# Fitting a nanobody to a Dysgonomonas DUF4286 protein

A site built from both helices and strands poses a mixed chemical problem. A binder has to cover greasy side chains without leaving the polar groups beside them stripped of water and short of partners. The DUF4286 domain-containing protein from Dysgonomonas presents such a surface to the nanobody variants ranked here. All structures and binding effects are model predictions, and experiments could tell a different story.

The target sequence: MIIFNTTFHVEDEVCNDYIRFIKDVYIIKATSSGFLHEPRFARIHAQHEESGTSYSLQFKVKNVDTLNHWYAIEGEALQKELTSLFGNKALGFVTLLEEISL

The starting nanobody: DVQLVESGGGLVQPGGSLRLSCAASGFTDSTNTMGWFRQAPGKEREFIGAINVIGGLPFYAVSVKGRFTISRDNSKNTLYLQMNSLRPEDTAVYYCAAGTLVFAYKAEDYDYWGQGTLVTVSS

The two are predicted to dock like this:
Amino acid sequence: MIIFNTTFHVEDEVCNDYIRFIKDVYIIKATSSGFLHEPRFARIHAQHEESGTSYSLQFKVKNVDTLNHWYAIEGEALQKELTSLFGNKALGFVTLLEEISL
Amino acid sequence: DVQLVESGGGLVQPGGSLRLSCAASGFTDSTNTMGWFRQAPGKEREFIGAINVIGGLPFYAVSVKGRFTISRDNSKNTLYLQMNSLRPEDTAVYYCAAGTLVFAYKAEDYDYWGQGTLVTVSS
């Protein structure tokens, strides 16, 4: 399994709208096809941030090929929607993690 | 013809910063990703990070996150690698690459490569 992690840095003035959008729209649409599952959404604890807050949004996906397929059919549109709403006030970057069996 | 030309390499002291550029031309509608790799002497090419050409969503190798930043100037079709807090182990030839996959992190997933630019981190 691959963990698709996106870290967002979100400015204070849009934090509430950002959280609502992620919970009410993004996660629902992102998981609707079944390729992405097990969403986890969390605030990242950081000391002494004077502006903005960072968030982690994670999904599990079978492999990178499936992730690329999902991005082509749904993910690009979701990213454009997020960018149109928040612009530079919610900037994201991706980290791909390989799940290690416990 | 996709062409990629790296620049900005050089000698820098530990703890220093350096900004690499990759000028790109000849992209087609199927070109989706530009990325950075590096190759230290005697080692395989190592993925650093990439950015989607259309959506601008970067992703990084965990080993360099926090020190390296990838960005793209859409008006110049140029990819940048900002490297901060450089260490001697960052010494390598740095390569720009382009490909069709959005989340491509293996060298074989990239179709086009630049010639590389040398970064030396030394006292």
């Amino acid at each position: 399994m691959i963990i698709f992690n996106t870290t967002f840095h979100v400015e204070d003035e849009v934090c509430n709208d950002y959280i609502r959008f992620i919970k009410d729209v993004y996660i629902i649409k992102a998981t609707s096809s079944g390729f992405l599952h097990e969403p986890r959404f969390a605030r990242i604890h950081a000391q002494h941030e004077e502006s903005g807050t960072s968030y982690s949004l994670q999904f599990k996906v079978k492999n990178v090929d499936t992730l690329n397929h999902w991005y082509a059919i749904e993910g690009e549109a979701l990213q454009k929607e997020l960018t149109s709403l928040f612009g530079n006030k919610a900037l994201g970057f991706v980290t791909l993690l390989e799940e290690i069996s416990l | 013809d996709v062409q990629l030309v790296e620049s900005g390499g050089g000698l820098v002291q530990p703890g220093g910063s350096l900004r690499l550029s990759c000028a790109a031309s000849g992209f087609t509608d199927s070109t989706n990703t530009m990325g950075w790799f590096r190759q230290a002497p005697g080692k395989e090419r190592e993925f650093i990070g990439a950015i989607n050409v259309i959506g601008g969503l970067p992703f990084y190798a965990v080993s360099v996150k926090g020190r390296f930043t990838i960005s793209r100037d859409n008006s110049k079709n140029t990819l940048y690698l900002q490297m901060n807090s450089l260490r001697p182990e960052d010494t390598a030839v740095y390569y720009c690459a382009a490909g069709t996959l959005v989340f491509a992190y293996k060298a074989e997933d990239y179709d086009y490569w630049g010639q590389g630019t040398l970064v030396t981190v030394s006292s």

Residues are numbered sequentially along each chain, without an antibody numbering scheme. At the start, the binder's CDR2 loop lies along the target strand carrying Phe93 and Val94. In CDR3, the binder's Phe103 nestles among target residues Phe4, Leu67, Asn68, Tyr71 and Val94. Each step modifies the running best.

1. What happens with valine in place of Leu57 and proline in place of Phe59, both in CDR2? The design ranks about the same, so the start remains the running best. Both positions let go of target Val94, and the binder shifts, losing the backbone hydrogen bond from its Pro58 to that residue. New packing by binder Ile54 against target Tyr71 and Val94 may compensate.

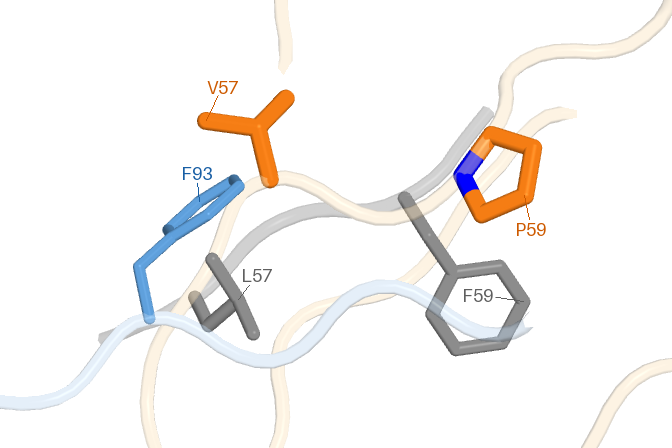
Valine in place of Leu57 and proline in place of Phe59 near target Phe93, with the old binder overlaid on the new pose, old side chains gray, new ones orange and target residues blue. Each close-up shows one of several predicted models, with close polar atoms joined by dashes; the discussion ignores those that don't recur across predictions.

2. How does serine in place of Gly55 in CDR2 fare? Computed binding goes up, and the substitution is kept. Glycine has no lasting contact, whereas serine brushes target Tyr71 and Gln79, and binder Val62 now meets target Thr95. A small polar side chain may suit this polar edge, or it may steady a flexible loop.

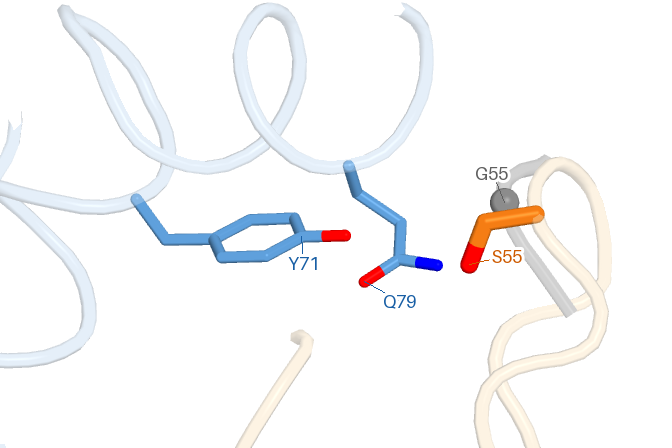
Serine in place of Gly55, with target Tyr71 and Gln79.

3. What about tyrosine in place of Pro58 in CDR2? This is a far poorer predicted binder. Proline rests against target Phe93 and shares a backbone hydrogen bond with Val94, while the tyrosine variant cannot be placed reliably. Proline's ring may hold the backbone in shape for pairing with the strand.

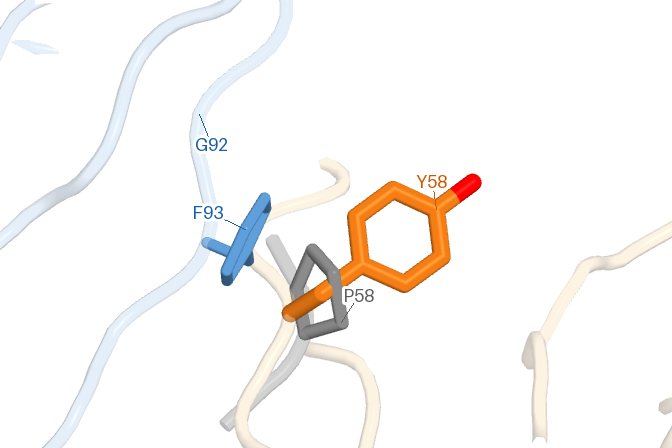
Tyrosine in place of Pro58, with target Gly92 and Phe93.

4. Does proline in place of Val102 in CDR3 alter the ranking? It stays essentially level, and the substitution is set aside. Valine contacts target Tyr71 and hydrogen-bonds to Asn68 through its backbone. Proline, which has no backbone NH, loses that bond but packs against both residues, apparently an even trade.

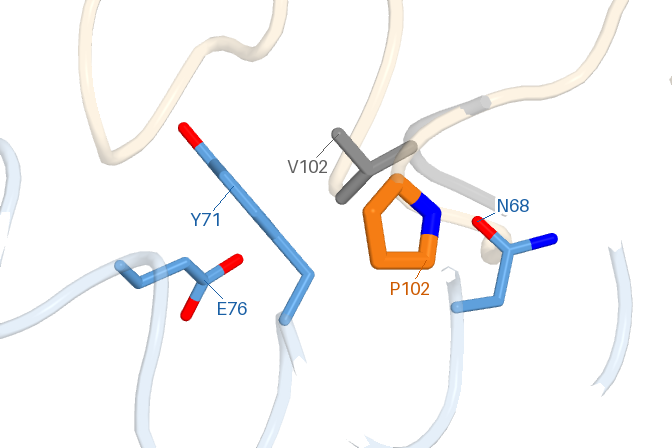
Proline in place of Val102, with target Asn68, Tyr71 and Glu76.

5. What does glutamate in place of Asn52 do in CDR2? Computed binding holds about steady, so asparagine stays. Where asparagine only grazes target Tyr71, glutamate packs and hydrogen-bonds with it. It also brings a negative charge close to target Glu76, and repulsion may cancel the gain.

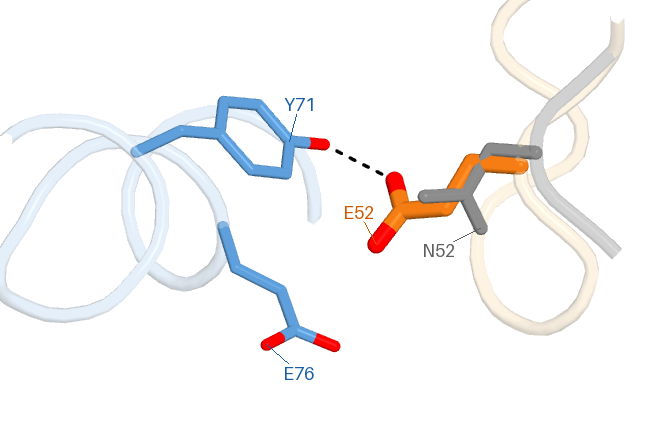
Glutamate in place of Asn52, with target Tyr71 and Glu76.

6. How does CDR3 respond to tyrosine in place of Leu101 and lysine in place of Tyr105? By the model, the variant is far less likely to bind. Beforehand, Leu101 skims target Asn68 and Tyr105 lies against target Val64. Afterward there is no dependable binding arrangement, and this step cannot separate the two substitutions.

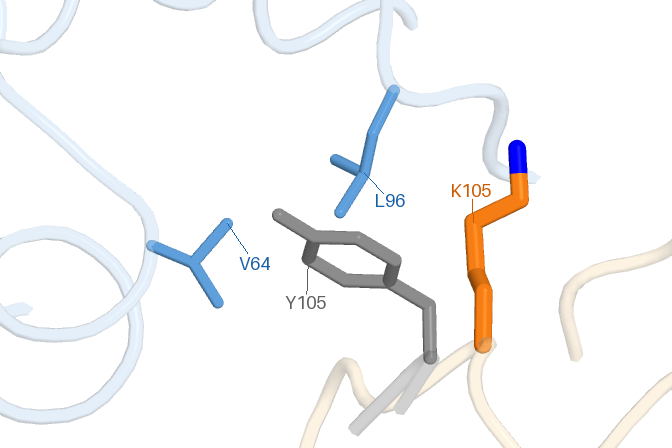
Lysine in place of Tyr105, with target Val64 and Leu96.

7. What comes of lysine in place of Asn32 in CDR1, together with proline in place of Val102? The pair ranks better and joins the running best. Asn32 has no regular partner, but lysine forms a salt bridge with target Glu76, while proline again sits against target Asn68 and Tyr71. Since proline alone is neutral in step 4, the gain probably comes from lysine pairing with the acidic side chain.

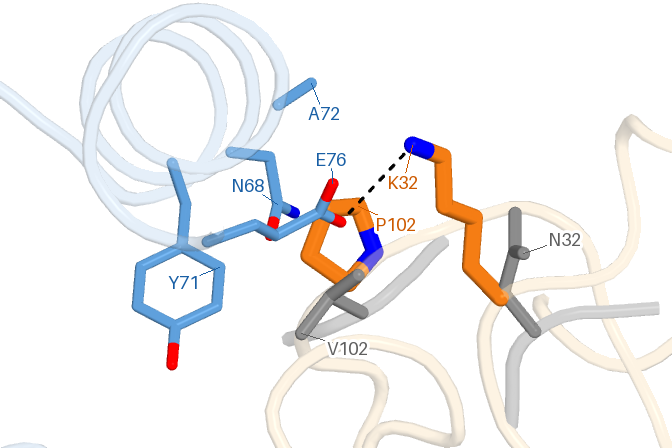
Lysine in place of Asn32 and proline in place of Val102, with target Asn68, Tyr71, Ala72 and Glu76.

8. What follows from tyrosine in place of Leu57 and arginine in place of Phe103? Computed binding drops sharply. In the running best, Leu57 covers target Gln79, Gly92 and Val94, and Phe103 occupies the patch formed by target Phe4, Leu67, Tyr71 and Val94. The variant has no trustworthy placement. Burying a charge in that oily patch is plausibly costly, though the larger tyrosine could also contribute.

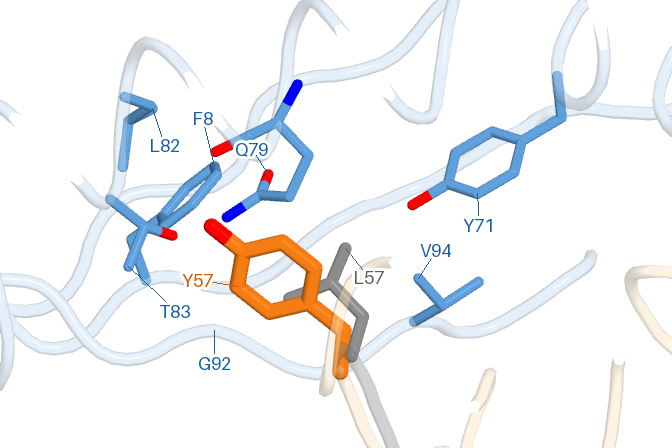
Tyrosine in place of Leu57, overlaid on the earlier design's pose, with target residues including Tyr71, Gln79, Gly92 and Val94.

9. Where does glycine in place of Leu101 leave the design? It ranks far worse. Only a glancing touch on target Asn68 disappears, so the contacts do not explain the result. Leucine may support the shape of CDR3, which glycine would leave more flexible.

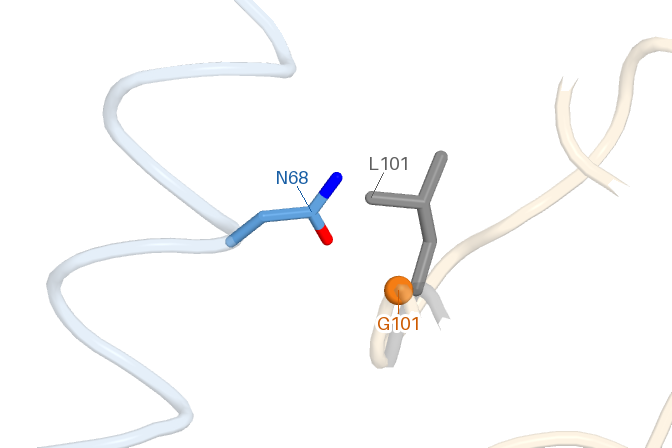
Glycine in place of Leu101, with target Asn68.

10. How about methionine in place of Pro102? The result is a much poorer predicted binder. Proline meets both Asn68 and Tyr71 on the target, whereas methionine keeps only Tyr71, and binder Ser55 stops packing against that ring. With valine and proline performing alike, this spot against the helix seems to prefer a compact side chain.

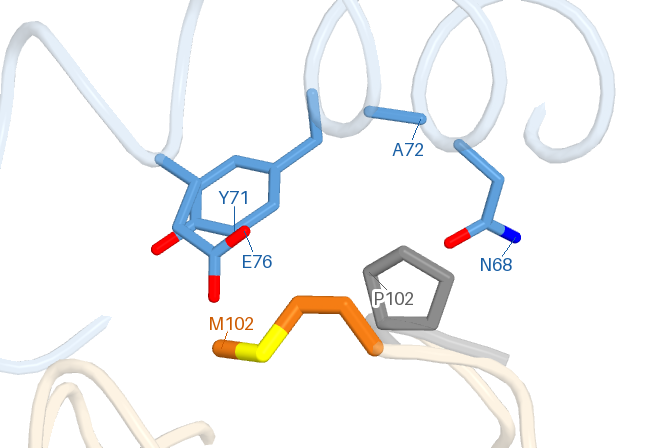
Methionine in place of Pro102, with target Asn68, Tyr71, Ala72 and Glu76.

11. What is the effect of asparagine in place of Leu57 and glutamate in place of Tyr105? Computed binding goes down. Asparagine keeps target Gly92 but loses Gln79 and Val94, and glutamate only skims target Val64 and Leu96, where tyrosine lies firmly against Leu96. Both put more polar groups beside greasy surface, so either could be responsible.

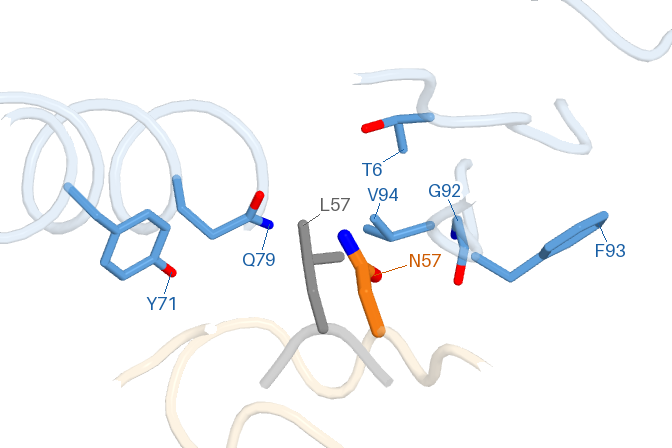
Asparagine in place of Leu57, with target residues including Gln79, Gly92 and Val94.

12. How does histidine in place of Lys32 compare? The model finds it more likely to bind, and it becomes the running best. The salt bridge to target Glu76 gives way to a hydrogen bond, while binder Asn52 gains its own hydrogen bond to that glutamate and binder Ser55 packs against it. The shorter histidine may let several polar groups gather around the acid.

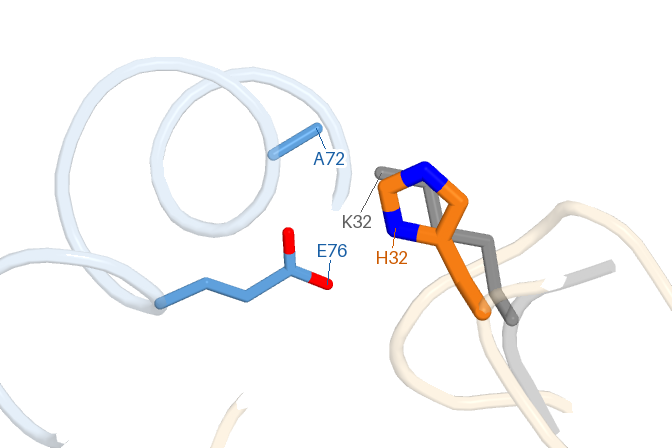
Histidine in place of Lys32, with target Ala72 and Glu76.

13. What happens with leucine in place of Tyr105? The design ranks worse. Leucine retains the contact with target Leu96 and adds Val64, so lost packing is not an evident cause. The tyrosine ring or its hydroxyl may help organize CDR3.

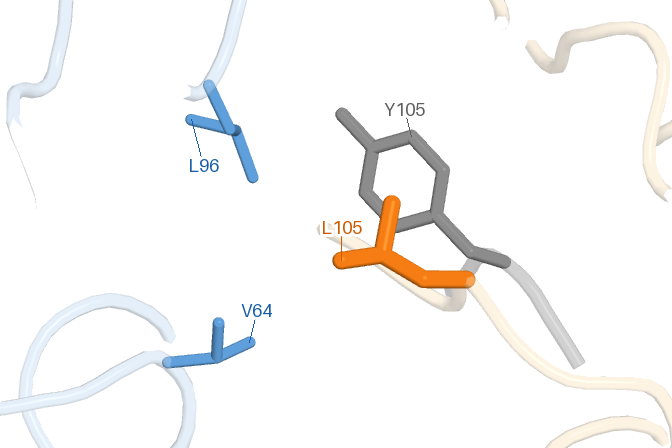
Leucine in place of Tyr105, with target Val64 and Leu96.

14. What does phenylalanine in place of Ser55 do? Computed binding falls steeply. Serine hydrogen-bonds to target Tyr71 and fits against Tyr71, Glu76 and Gln79. Phenylalanine trades Tyr71 for target Lys80, and binder His32 and Asn52 both lose their hydrogen bonds to Glu76. The bulky ring appears to disrupt this polar cluster.

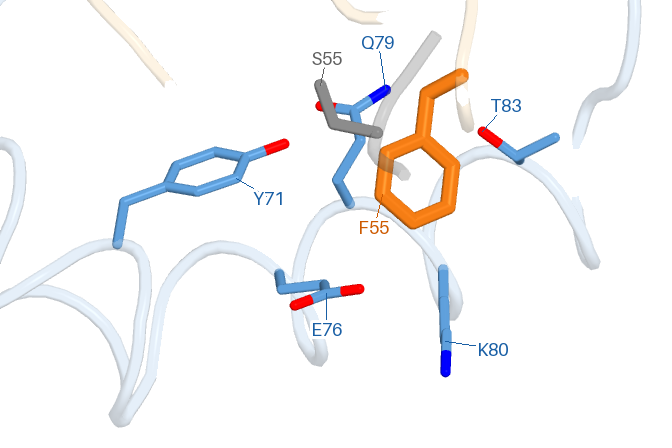
Phenylalanine in place of Ser55, with target Tyr71, Glu76, Gln79, Lys80 and Thr83.

15. And histidine in place of Ser55? It makes a poorer predicted binder. Histidine preserves serine's partners, including the hydrogen bond to target Tyr71, but binder Asn52 no longer packs against target Glu76, nor binder Pro102 against target Ala72. Keeping the bond may explain why it costs less than phenylalanine, though its size probably still disturbs the fit.

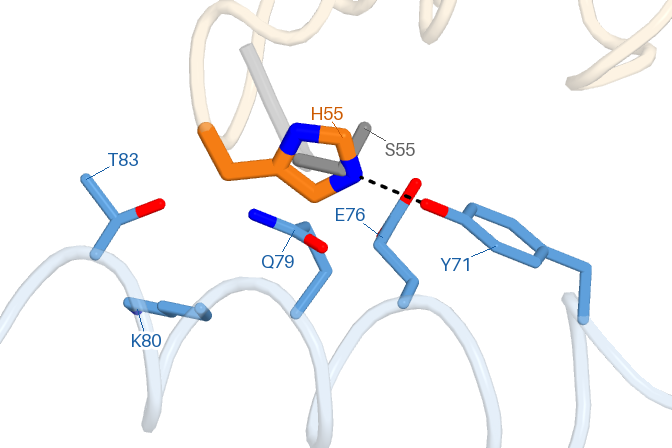
Histidine in place of Ser55, with target Tyr71, Glu76, Gln79, Lys80 and Thr83.

16. How does phenylalanine in place of Pro58 fare? By the model, it is less likely to bind. The backbone hydrogen bond with target Val94 survives, but the packing against Phe93 goes. Together with step 3, this suggests that a large aromatic ring cannot reproduce proline's close fit along the strand.

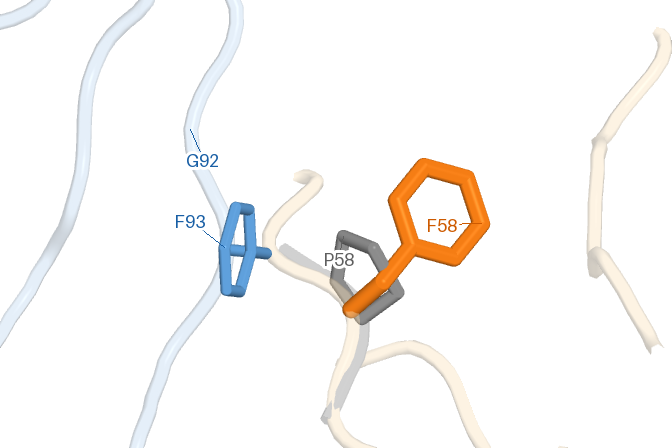
Phenylalanine in place of Pro58, with target Gly92 and Phe93.

17. What about asparagine in place of Phe59? Computed binding declines. Both side chains touch target Val94, so the contacts alone give no reason. An amide may be a poorer neighbor for valine in this pose, although step 1 shows that the ring can go when a second substitution and a shifted pose accompany its loss.

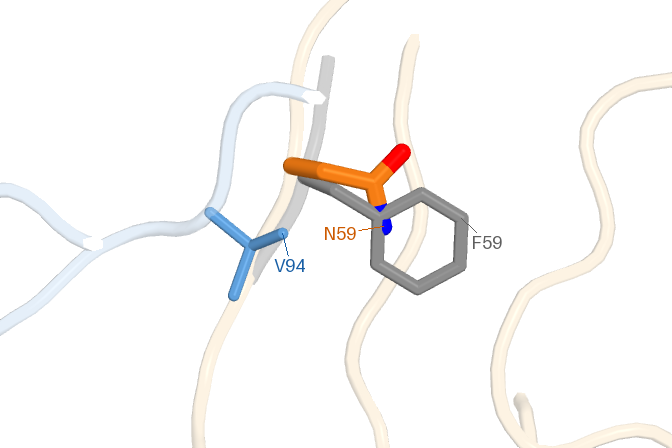
Asparagine in place of Phe59, with target Val94.

18. What results from glycine in place of Leu101 plus glutamine in place of Phe103? The variant ranks far worse. Leucine's light touch on target Asn68 and phenylalanine's seat in the hydrophobic patch give way to a complex that cannot be modelled with confidence. Glycine alone is very costly in step 9, so glutamine's share is unknown.

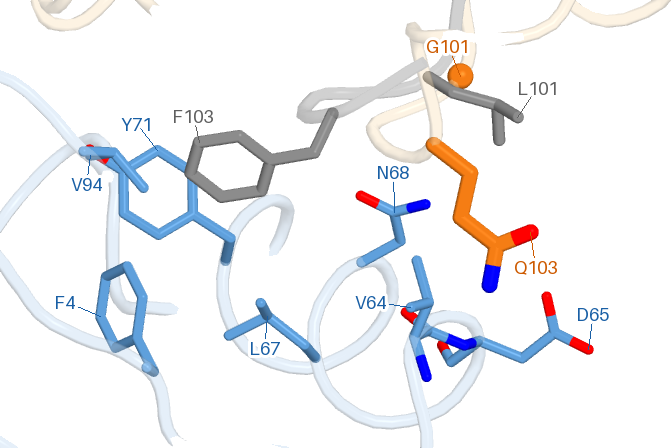
Glycine in place of Leu101 and glutamine in place of Phe103, overlaid on the earlier design's pose, with target residues including Phe4, Leu67, Asn68, Tyr71 and Val94.

19. Where does tyrosine in place of Asn52 rank? Far below the running best. Like asparagine, it packs and hydrogen-bonds with target Glu76, and it also reaches Tyr71. However, binder His32 loses its bond to Glu76, and binder Ser55 loses its packing against both target residues. The ring seems to gain its contacts at its neighbors' expense.

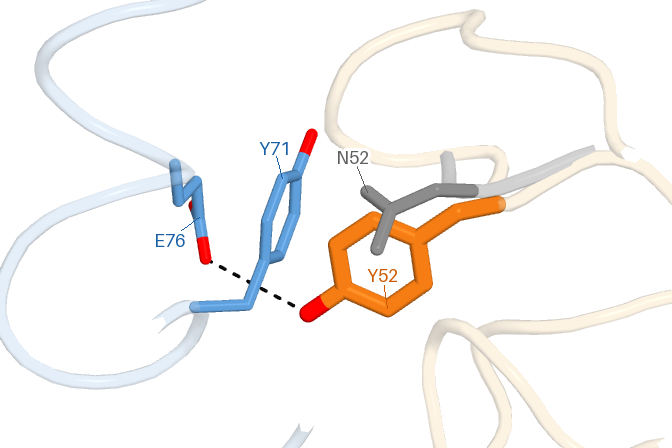
Tyrosine in place of Asn52, with target Tyr71 and Glu76.

The best design overall comes from step 12, with histidine in place of Asn32, serine in place of Gly55 and proline in place of Val102. It ranks far better than the start, and its interface is predicted with confidence.

Its sequence: DVQLVESGGGLVQPGGSLRLSCAASGFTDSTHTMGWFRQAPGKEREFIGAINVISGLPFYAVSVKGRFTISRDNSKNTLYLQMNSLRPEDTAVYYCAAGTLPFAYKAEDYDYWGQGTLVTVSS

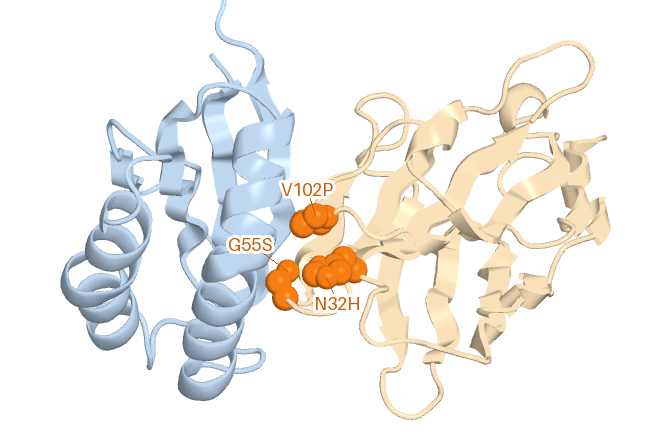
The whole final complex, with the target pale blue, the binder pale orange and the side chains that differ from the start as orange spheres.

Around target Tyr71 and Glu76, the predictions favor a close-fitting polar cluster of binder His32, Asn52 and Ser55. Along the target strand, they favor Pro58 for backbone pairing with Val94, flanked in this pose by the hydrophobic Leu57 and Phe59. In CDR3, the preferred residues are leucine at 101, a compact proline or valine at 102 and tyrosine at 105. Binder Phe103 fills the target's hydrophobic patch, although no step tests it alone.

The predictions argue against rings at binder positions 52 and 55, aromatics at 58, glycine at 101 and a long side chain at 102. More tentatively, they discourage strongly polar or charged replacements facing target Val94 and Leu96.